# Redesigning a Minibinder for a URO-D Domain Protein

The target is a bacterial uroporphyrinogen decarboxylase (URO-D) domain-containing protein.

Target: MYSGLMDDIRTCVDLGEPKRVPVFALSEEFDVKWYGKFSYEETCQDGGKIAETWIAAIEEFDYDWAWVQIDDCFEFEPLGVGTKGEGNILRATKEYLPAMQETLKKLEIPDPKRNGRMPEKLLALKKIREHFGDSVCVVGGLAAPFSSVGLIYGLTESMTLMYTDPELLRDTMYFFVELQKIWGKAQFEAGAHAVWLGDCNAMSNLISADQYKEFAFEPCKEVVDEFNRVGGLTFLHNSEESIAHIELTTRLGVSAINVGPGIDIGKAKELVRGKTCLMGNLEPIDLLMNSTAESVRKETERIMNTAKVGGGYMFNTGEMNPRDVPVANMEAMIQAARENAV

Starting binder: GRFDFRSDDYEEVVEEFVDEFDPKSRYYQMYYLRKLVKMFLNMMEDIVELSEDGDISPEEKEEVIEEVREFMKEAEEIYQELIDRYEEEYR

Predicted complex (target, then binder):
């Protein structure tokens, strides 16, 4: 394993030129399918199985990260949402709580060390960190406050609150500011170097830049500021492609922004240069899953040689990699990124 | 009327959503649902502006927003049914 990884990540976060550009992939379903020892449902219920699967995939594919997002249900299940998963289906929320003040008043912040599956995710982070030390960036996951409201009330209910009950929306977001500070710090304590901070419900395909400023920005910034205070890294996930939204997100103080696969990486680099580290943005479906290894290689080379110039860049796919990505295409991506990382 | 999306226009929107739905990745699944939801959110913004301009009453605003919310909920339920059918292969 390369011993300079965390120094290179810190250099990139500080907008400098690393010795070797970090190479990441938004992979989990692919890894579970490839490993084949456990179903997805068995894996996501057991920190030991998560760790075993992730360690095996990292050693096989040479990822610079352990992306321990898993599903998006961990911090919400103890609050009383109904979730469902079985076999190789990604676990998801199926039954939400009523969007009302009475619901909010009954909520209690869960204990990450005791409640639901949260301890299993902490165990996975610990085991992966013990195995790799600083040779792999261990990355936990959580939702930003605005998107957390959607994970408890549902997409329809949470979005309509901007128009029907903005006070409930704000109050619920600030419950999640406190919850996510606690949850993120527990993940750092367990061994994570960074957290993947999900805010896809706050992106331009759902809310305007004015609504982002009015509702989503300050609660997100409060969480990010706390993680910065304790020395943890935060990688923002909203796969954004809009100039106005990207500019706003550069003010959050996150360690890096992962842009979506639909923006030109050179344009994204110009938007964030001198402000925030860029991450992204290889297209995971039409290219990584459905094209050839040679096409994957060529596009990876183009992305690397465009975005690495001037530093402040780490390689990633632009969104989650599907389970059915061909092994040869994953190998081609990682090899091409590594060959162009220096 | 300007708010009569229960007519042929609603049926056309639902048909287009179903036709564009691509269940092969979680990203595309969410993309199409968000696109449909965004359309209804734009309607809510227009309704709020009409009320602020005095063109409709506060009561009329509340009624129309509630109706749009119910259609958004229906769209989310359709999305979930399509996801469930796709995911049967992975049970």
């Amino acid at each position: 394993m390369y011993s300079g990884l965390m120094d290179d990540i810190r250099t990139c976060v500080d907008l400098g030129e690393p010795k070797r550009v970090p190479v990441f992939a938004l992979s989990e379903e692919f890894d579970v399918k490839w490993y084949g020892k456990f179903s997805y449902e068995e894996t996501c219920q057991d920190g030991g199985k998560i760790a075993e699967t992730w360690i095996a995939a990292i050693e096989e594919f040479d990822y610079d990260w352990a992306w321990v997002q898993i599903d998006d249900c961990f911090e919400f299940e103890p609050l009383g949402v109904g979730t469902k998963g079985e076999g190789n289906i990604l676990r998801a929320t199926k039954e939400y709580l009523p969007a009302m003040q009475e619901t909010l008043k009954k909520l209690e912040i869960p204990d990450p060390k005791r409640n639901g599956r949260m301890p299993e995710k902490l165990l996975a982070l610990k085991k992966i960190r013990e195995h790799f030390g600083d040779s792999v960036c261990v990355v936990g996951g959580l939702a930003a406050p605005f998107s957390s409201v959607g994970l408890i009330y549902g997409l329809t209910e949470s979005m309509t609150l901007m128009y029907t009950d903005p006070e409930l929306l704000r109050d619920t977001m600030y419950f999640f500011v406190e919850l996510q500070k606690i949850w993120g710090k527990a993940q750092f304590e367990a061994g994570a170097h960074a957290v993947w901070l999900g805010d896809c419900n706050a992106m331009s395909n759902l809310i305007s830049a004015d609504q982002y400023k009015e509702f989503a920005f300050e609660p997100c910034k409060e969480v990010v500021d706390e993680f910065n205070r304790v020395g943890g890294l935060t990688f923002l996930h909203n796969s954004e492609e809009s100039i106005a939204h990207i500019e706003l997100t550069t003010r959050l103080g996150v360690s890096a922004i992962n842009v979506g696969p639909g923006i030109d990486i050179g344009k994204a680099k110009e938007l964030v240069r001198g402000k925030t580290c860029l991450m992204g943005n290889l297209e995971p479906i039409d290219l990584l899953m459905n094209s050839t290894a040679e096409s994957v290689r060529k596009e990876t080379e183009r992305i690397m040689n465009t975005a690495k110039v001037g530093g402040g860049y780490m390689f990633n796919t632009g969104e989650m990699n599907p389970r059915d990505v061909p092994v040869a295409n994953m190998e081609a991506m990682i090899q091409a990124a590594r060959e162009n990382a220096v | 009327g300007r708010f009569d999306f229960r007519s042929d226009d609603y049926e056309e929107v639902v048909e287009e959503f179903v036709d564009e739905f691509d269940p092969k990745s979680r990203y595309y699944q969410m993309y199409y649902l968000r696109k449909l939801v965004k359309m209804f959110l734009n309607m809510m913004e227009d309704i709020v502006e009409l009320s602020e301009d005095g063109d409709i009453s506060p009561e009329e605003k509340e009624e129309v927003i509630e109706e749009v919310r119910e259609f958004m909920k229906e769209a989310e339920e359709i999305y979930q049914e399509l996801i469930d059918r796709y995911e049967e292969e992975y049970r």

All the structures and binding effects described here are computed, not measured in the laboratory.

## V37S and L41V

The first candidate changes two residues on the binder's second helix. V37 touches the target's L155 and L206, while L41 rests against the target's M159. V37S swaps a greasy side chain for a small polar one, and L41V trims a greasy one.

This candidate is predicted to bind worse than the starting design, which remains the current lead. S37 keeps L155 but loses L206, and V41 still reaches M159. Binder R34 also loses its hydrogen bond to the target's N201. A likely reason is that the smaller side chains cover less of this greasy patch, though the two mutations can't be separated.

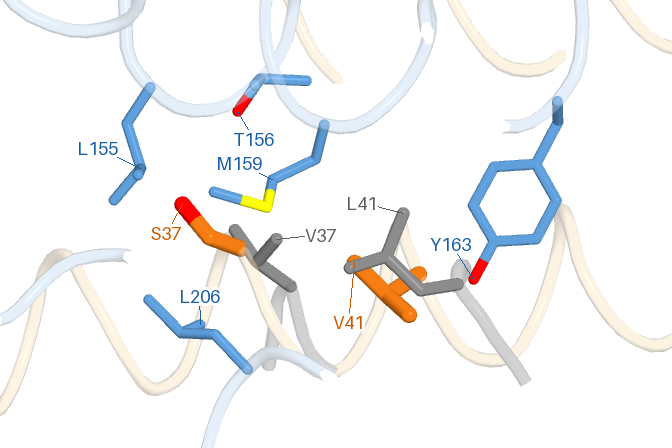
The mutations V37S and L41V beside target residues L155, M159 and L206, with the old side chains in gray, the new ones in orange and the target in blue. These views use one predicted model apiece and draw its polar contacts as dashes; the text goes by what most predictions agree on, which may be fewer bonds.

## K24M and E76W

K24 lies in a loop near the target's M289, with little real contact. E76, on the third helix, hydrogen-bonds to the target's T156, both to its side chain and to its backbone. K24M brings in a greasy side chain, and E76W a large aromatic one.

Predicted affinity is lower, so the lead stands. M24 does settle against M289, but W76 loses both hydrogen bonds and makes only slight contact with T156 and Y96. The loss of that polar pairing probably outweighs the gain at the loop.

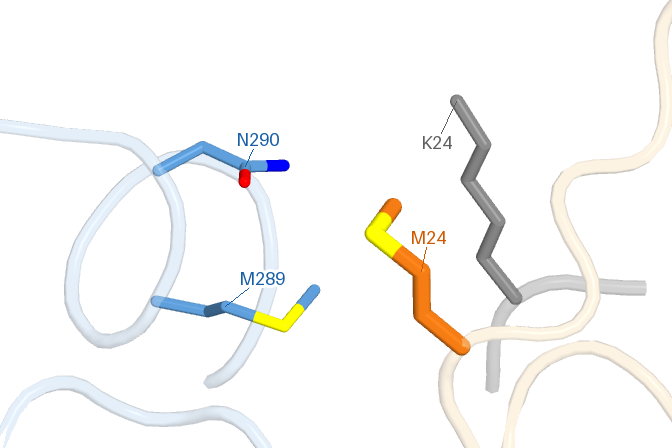
The mutation K24M near target residues M289 and N290.

## R34Y and E45S

R34 sits mid-interface on the second helix, touching the target's C200 and L206 and hydrogen-bonding to N201. Further along, E45 lies against the target's Y163. R34Y trades a charged chain for an aromatic one, and E45S shortens an acidic residue to a small polar one.

Predicted binding is essentially unchanged, and the lead is kept. Y34 holds the N201 hydrogen bond and spreads over L155, C200, M203 and L206, while S45 hydrogen-bonds to Y163. Both new residues can still make polar contacts, which may be why little is lost.

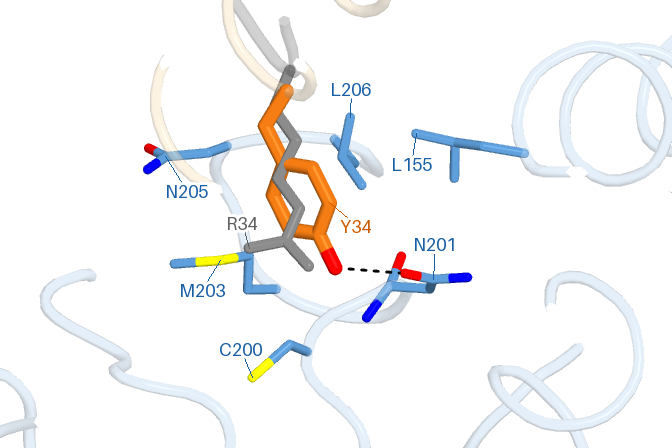
The mutation R34Y among target residues L155, C200, N201, M203 and L206.

## E76Q and R91Y

E76 returns, this time with a gentler change: E76Q removes the charge but keeps nearly the same size and shape. R91, at the binder's tail end, touches the target's I89 and pairs with its E86, but also sits near the like-charged K84. R91Y replaces it with an aromatic residue.

This candidate comes out ahead in the prediction and becomes the current lead, carrying both mutations. Q76 still hydrogen-bonds to T156, and Y91 lies against N88, I89 and R323. An aromatic ring plausibly suits this mixed surface, but the pair was tested together, so neither mutation earns the credit alone.

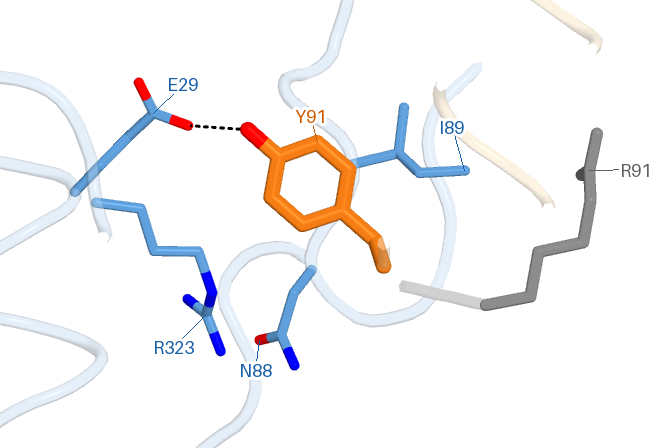
The mutation R91Y beside target residues N88, I89 and R323.

## S25I and M72Y

S25 is a small loop residue against the target's I285. M72, on the third helix, rests on the target's T156. S25I adds greasy bulk, and M72Y swaps a flexible chain for a rigid aromatic one.

By the model, this version is less likely to bind than the lead, which stays in place. I25 gains contact with M289 and P322 as well as I285, yet Y72 has no steady partner on the target. Binder Y28 also loses its hydrogen bond to the target's E283. The extra greasy contact evidently does not make up for these losses.

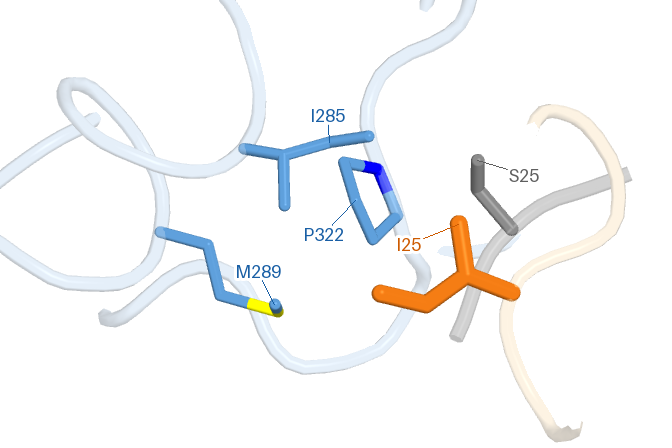
The mutation S25I near target residues I285, M289 and P322.

## R69N and Q80G

R69, on the third helix, lies against the target's T160, with the acidic E157 nearby. Q80, on the same helix, makes only passing contact with the target's K94. R69N shortens the chain and removes its positive charge; Q80G removes the side chain altogether.

Predicted binding is reduced, and the lead does not change. N69 forms a hydrogen bond to T160, while G80 touches nothing steadily. Glycine tends to loosen helices, which may contribute, as may the lost charge near E157.

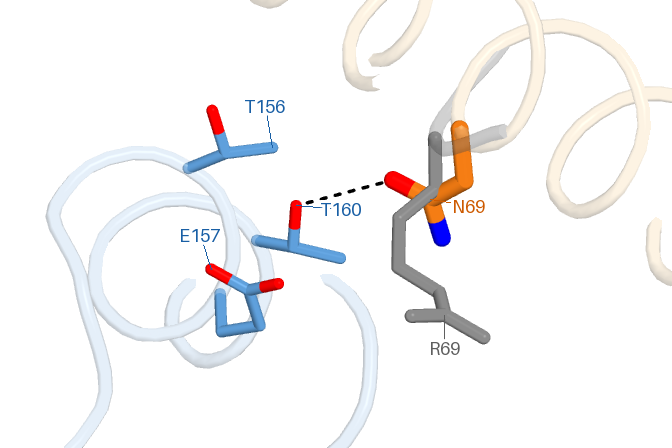
The mutation R69N near target residues T156, E157 and T160.

## Y31H and E87H

Y31, on the second helix, brushes the target's N205. E87, late in the third helix, touches the target's I89. Both become histidine, a smaller ring at the first position and a ring in place of an acid at the second.

The double mutant falls behind the lead in the prediction and is set aside. H31 loses its light contact with N205, whereas H87 keeps I89. The smaller ring at position 31 may reach less far, but the contacts only partly explain the result.

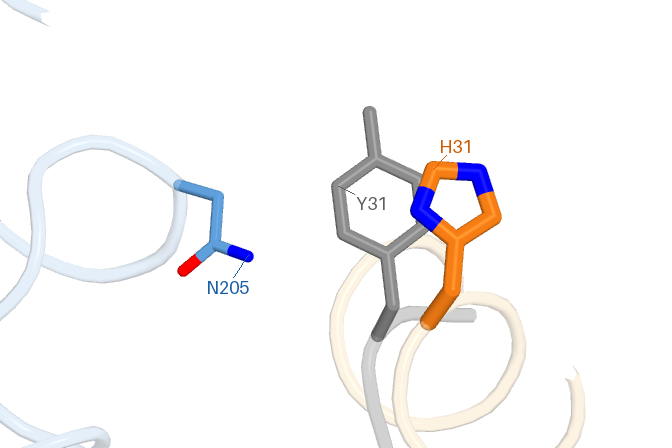
The mutation Y31H near target residue N205.

## E45Y and M72Y

In the current lead, E45 hydrogen-bonds to the target's Y163 and Q211, and M72 rests on T156. Both now become tyrosine, so the acidic residue is replaced by something much bulkier.

Predicted affinity is far lower, and the lead holds. Y45 has no steady contact at all, although Y72 touches T156 and hydrogen-bonds to it. Elsewhere, R26 and Y28 lose their hydrogen bonds to the target's L90 and E283. The large ring at 45 probably fits poorly where a compact polar group had paired.

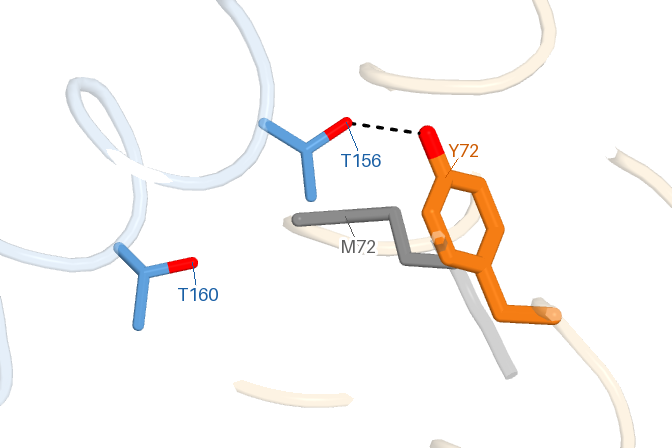
The mutation M72Y beside target residues T156 and T160.

## K38R and E87Y

K38, on the second helix, lies against the target's N205 and L206. K38R keeps the positive charge on a bulkier group. At position 87, where E87 touches the target's I89, E87Y brings in an aromatic ring.

The model expects weaker binding here, so nothing is carried forward. Yet R38 keeps both neighbors and adds a hydrogen bond to the backbone of L206, and Y87 still touches I89. The contacts do not explain the drop.

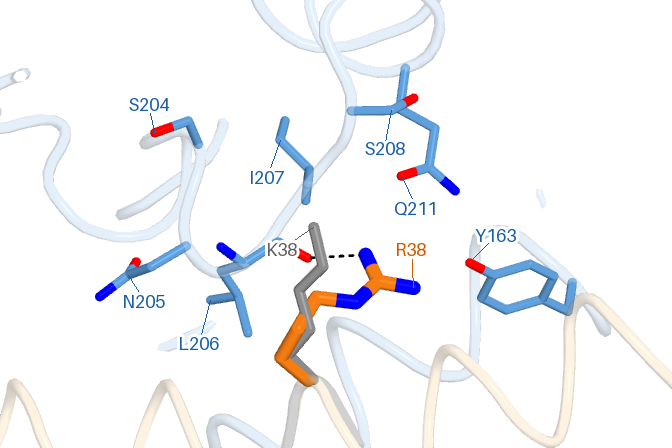
The mutation K38R near target residues S204, N205 and L206.

## Y27R and M72K

Y27, near the start of the second helix, rests against the target's E319. Y27R offers a positive charge to that acid. M72K, on the third helix, replaces the greasy chain over T156 with a charged one.

This candidate is predicted to bind much worse, leaving the lead as it was. R27 touches both I285 and E319, and K72 still reaches T156. Nearby, Y28 exchanges its hydrogen bond to E283 for one to D286, and R69 loses T160. Nothing in these contacts clearly accounts for so large a fall.

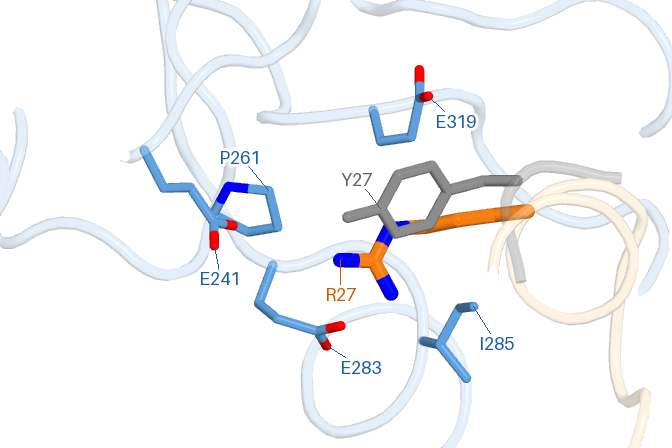
The mutation Y27R near target residues E283, I285 and E319.

## V37M and E45D

V37 still touches the target's L155 and L206, and E45 still pairs with Y163 and Q211. V37M lengthens the greasy side chain, while E45D shortens the acid and keeps its charge.

Predicted affinity is higher, and both mutations join the current lead. M37 stays on L155 but no longer on L206; D45 keeps its hydrogen bond to Y163 and gives up Q211. Around them, R34 gains a hydrogen bond to the backbone of C200, and Y31 reaches M203. Keeping each position's chemical character may help, though the pair can't be split.

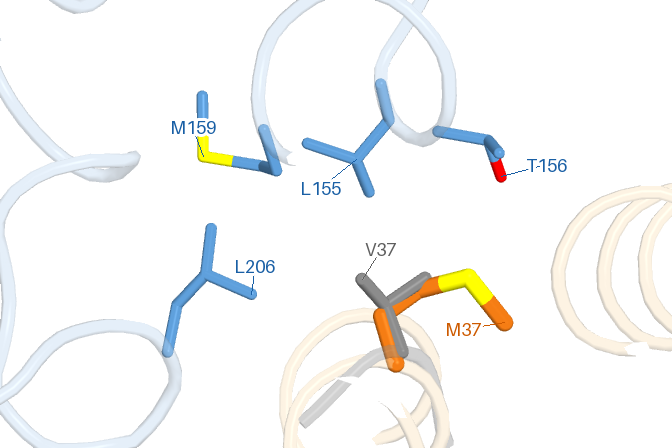
The mutation V37M beside target residues L155, M159 and L206.

## K73L and E88R

K73, on the third helix, forms a salt bridge with the target's E157 and touches T156. E88 has no steady contact with the target. K73L gives up a charge for a greasy chain, and E88R reverses one.

The prediction shows no real difference, and the lead is retained. L73 keeps T156 but loses the salt bridge; R88 touches nothing steadily. The E157 pairing may therefore matter less than it looks, unless E88R offsets its loss.

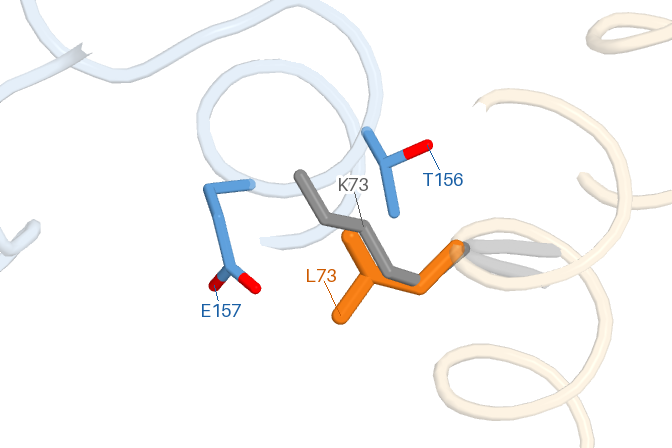
The mutation K73L near target residues T156 and E157.

## P23N and D84Y

P23, in the loop before the second helix, has no steady target contact. D84, on the third helix, forms a salt bridge with the target's K94. P23N swaps a rigid residue for a polar one, and D84Y replaces the acid with an aromatic ring.

The model ranks this pair below the lead, which is unchanged. N23 only grazes I285 and M289, and Y84 shifts to K84 without the K94 salt bridge. Losing an opposite-charge pairing is a plausible cause.

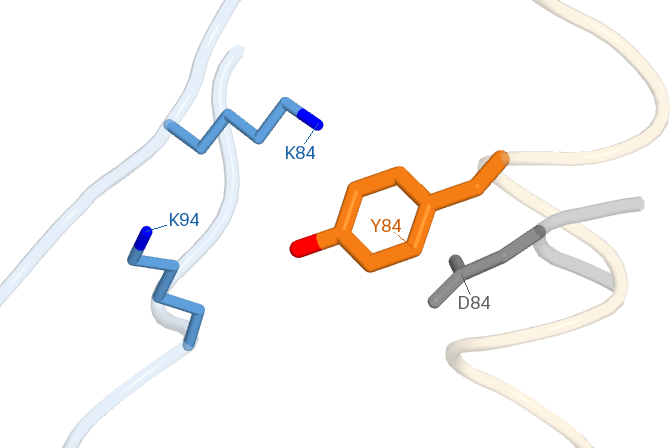
The mutation D84Y between target residues K84 and K94.

## K38M and D45I

K38 now hydrogen-bonds to the backbone of the target's S204 and touches N205 and L206. D45 hydrogen-bonds to Y163. Both charged residues become greasy ones.

Predicted binding is greatly reduced, and the lead survives. M38 keeps only N205, and I45 makes only faint contact with Y163. Neither new side chain can form the hydrogen bonds that were there before, which probably hurts.

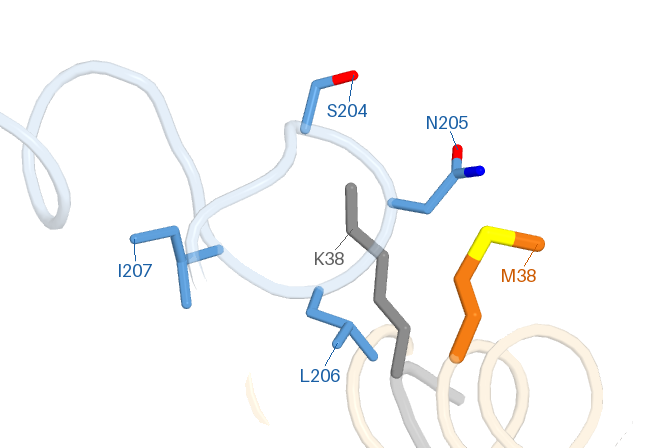
The mutation K38M near target residues S204, N205 and L206.

## L33I and Q76N

L33, on the second helix, rests on the target's L155. Q76 hydrogen-bonds to the side chain and backbone of T156. L33I changes the branching of a greasy residue, and Q76N shortens a polar one.

The candidate is predicted to bind less well than the lead. I33 and N76 each retain only slight contact with their old partners, and both T156 hydrogen bonds vanish. Asparagine is probably too short to do glutamine's job here.

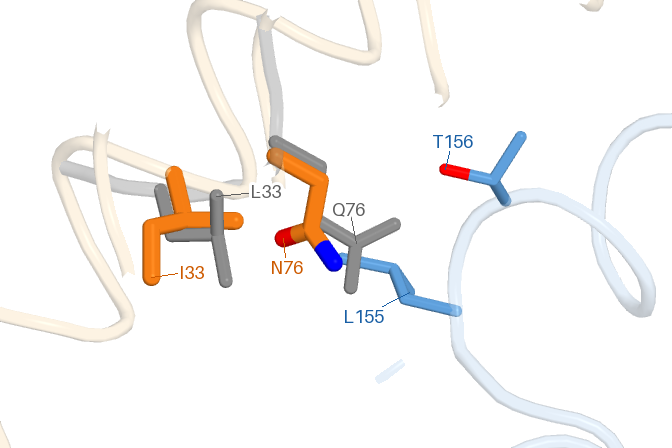
The mutations L33I and Q76N near target residues L155 and T156.

## The overall best

The best design is the lead carrying E76Q, R91Y, V37M and E45D. It is predicted to bind far better than the starting binder.

Final binder: GRFDFRSDDYEEVVEEFVDEFDPKSRYYQMYYLRKLMKMFLNMMDDIVELSEDGDISPEEKEEVIEEVREFMKEAQEIYQELIDRYEEEYY

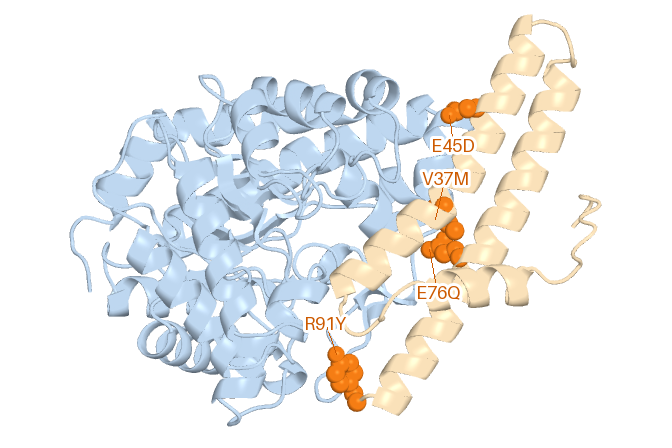
The whole final complex, with the target in pale blue, the binder in pale orange and the side chains that differ from the start as orange spheres.

## What this target wants from a binder

The predictions favor a second helix with a greasy face and polar residues at chosen points. L33, M37 and L41 cover the target's L155 and M159, and the candidates that trimmed or reshaped these side chains fared worse. Position 45, facing Y163, favors a compact polar residue: aspartate is in the best design and serine was tolerated, while the candidates with tyrosine or isoleucine fell far behind. Lysine looks best kept at 38, while position 34 appears to accept arginine or tyrosine.

On the third helix, position 76 needs a side chain that is polar and long enough to hydrogen-bond to T156. Glutamine serves, whereas tryptophan and asparagine appeared in weaker candidates. M72 is best left alone, since tyrosine and lysine both came with losses. Keeping D84 opposite K94 and R69 near E157 also looks sensible, and a tyrosine at 91 suits the surface around I89 and R323.

What to avoid is bulk or grease where a polar pairing already exists, and trusting added contacts by themselves: several candidates gained them and still ranked lower. Most of these lessons come from paired mutations, so they are leads to test one at a time, not settled rules.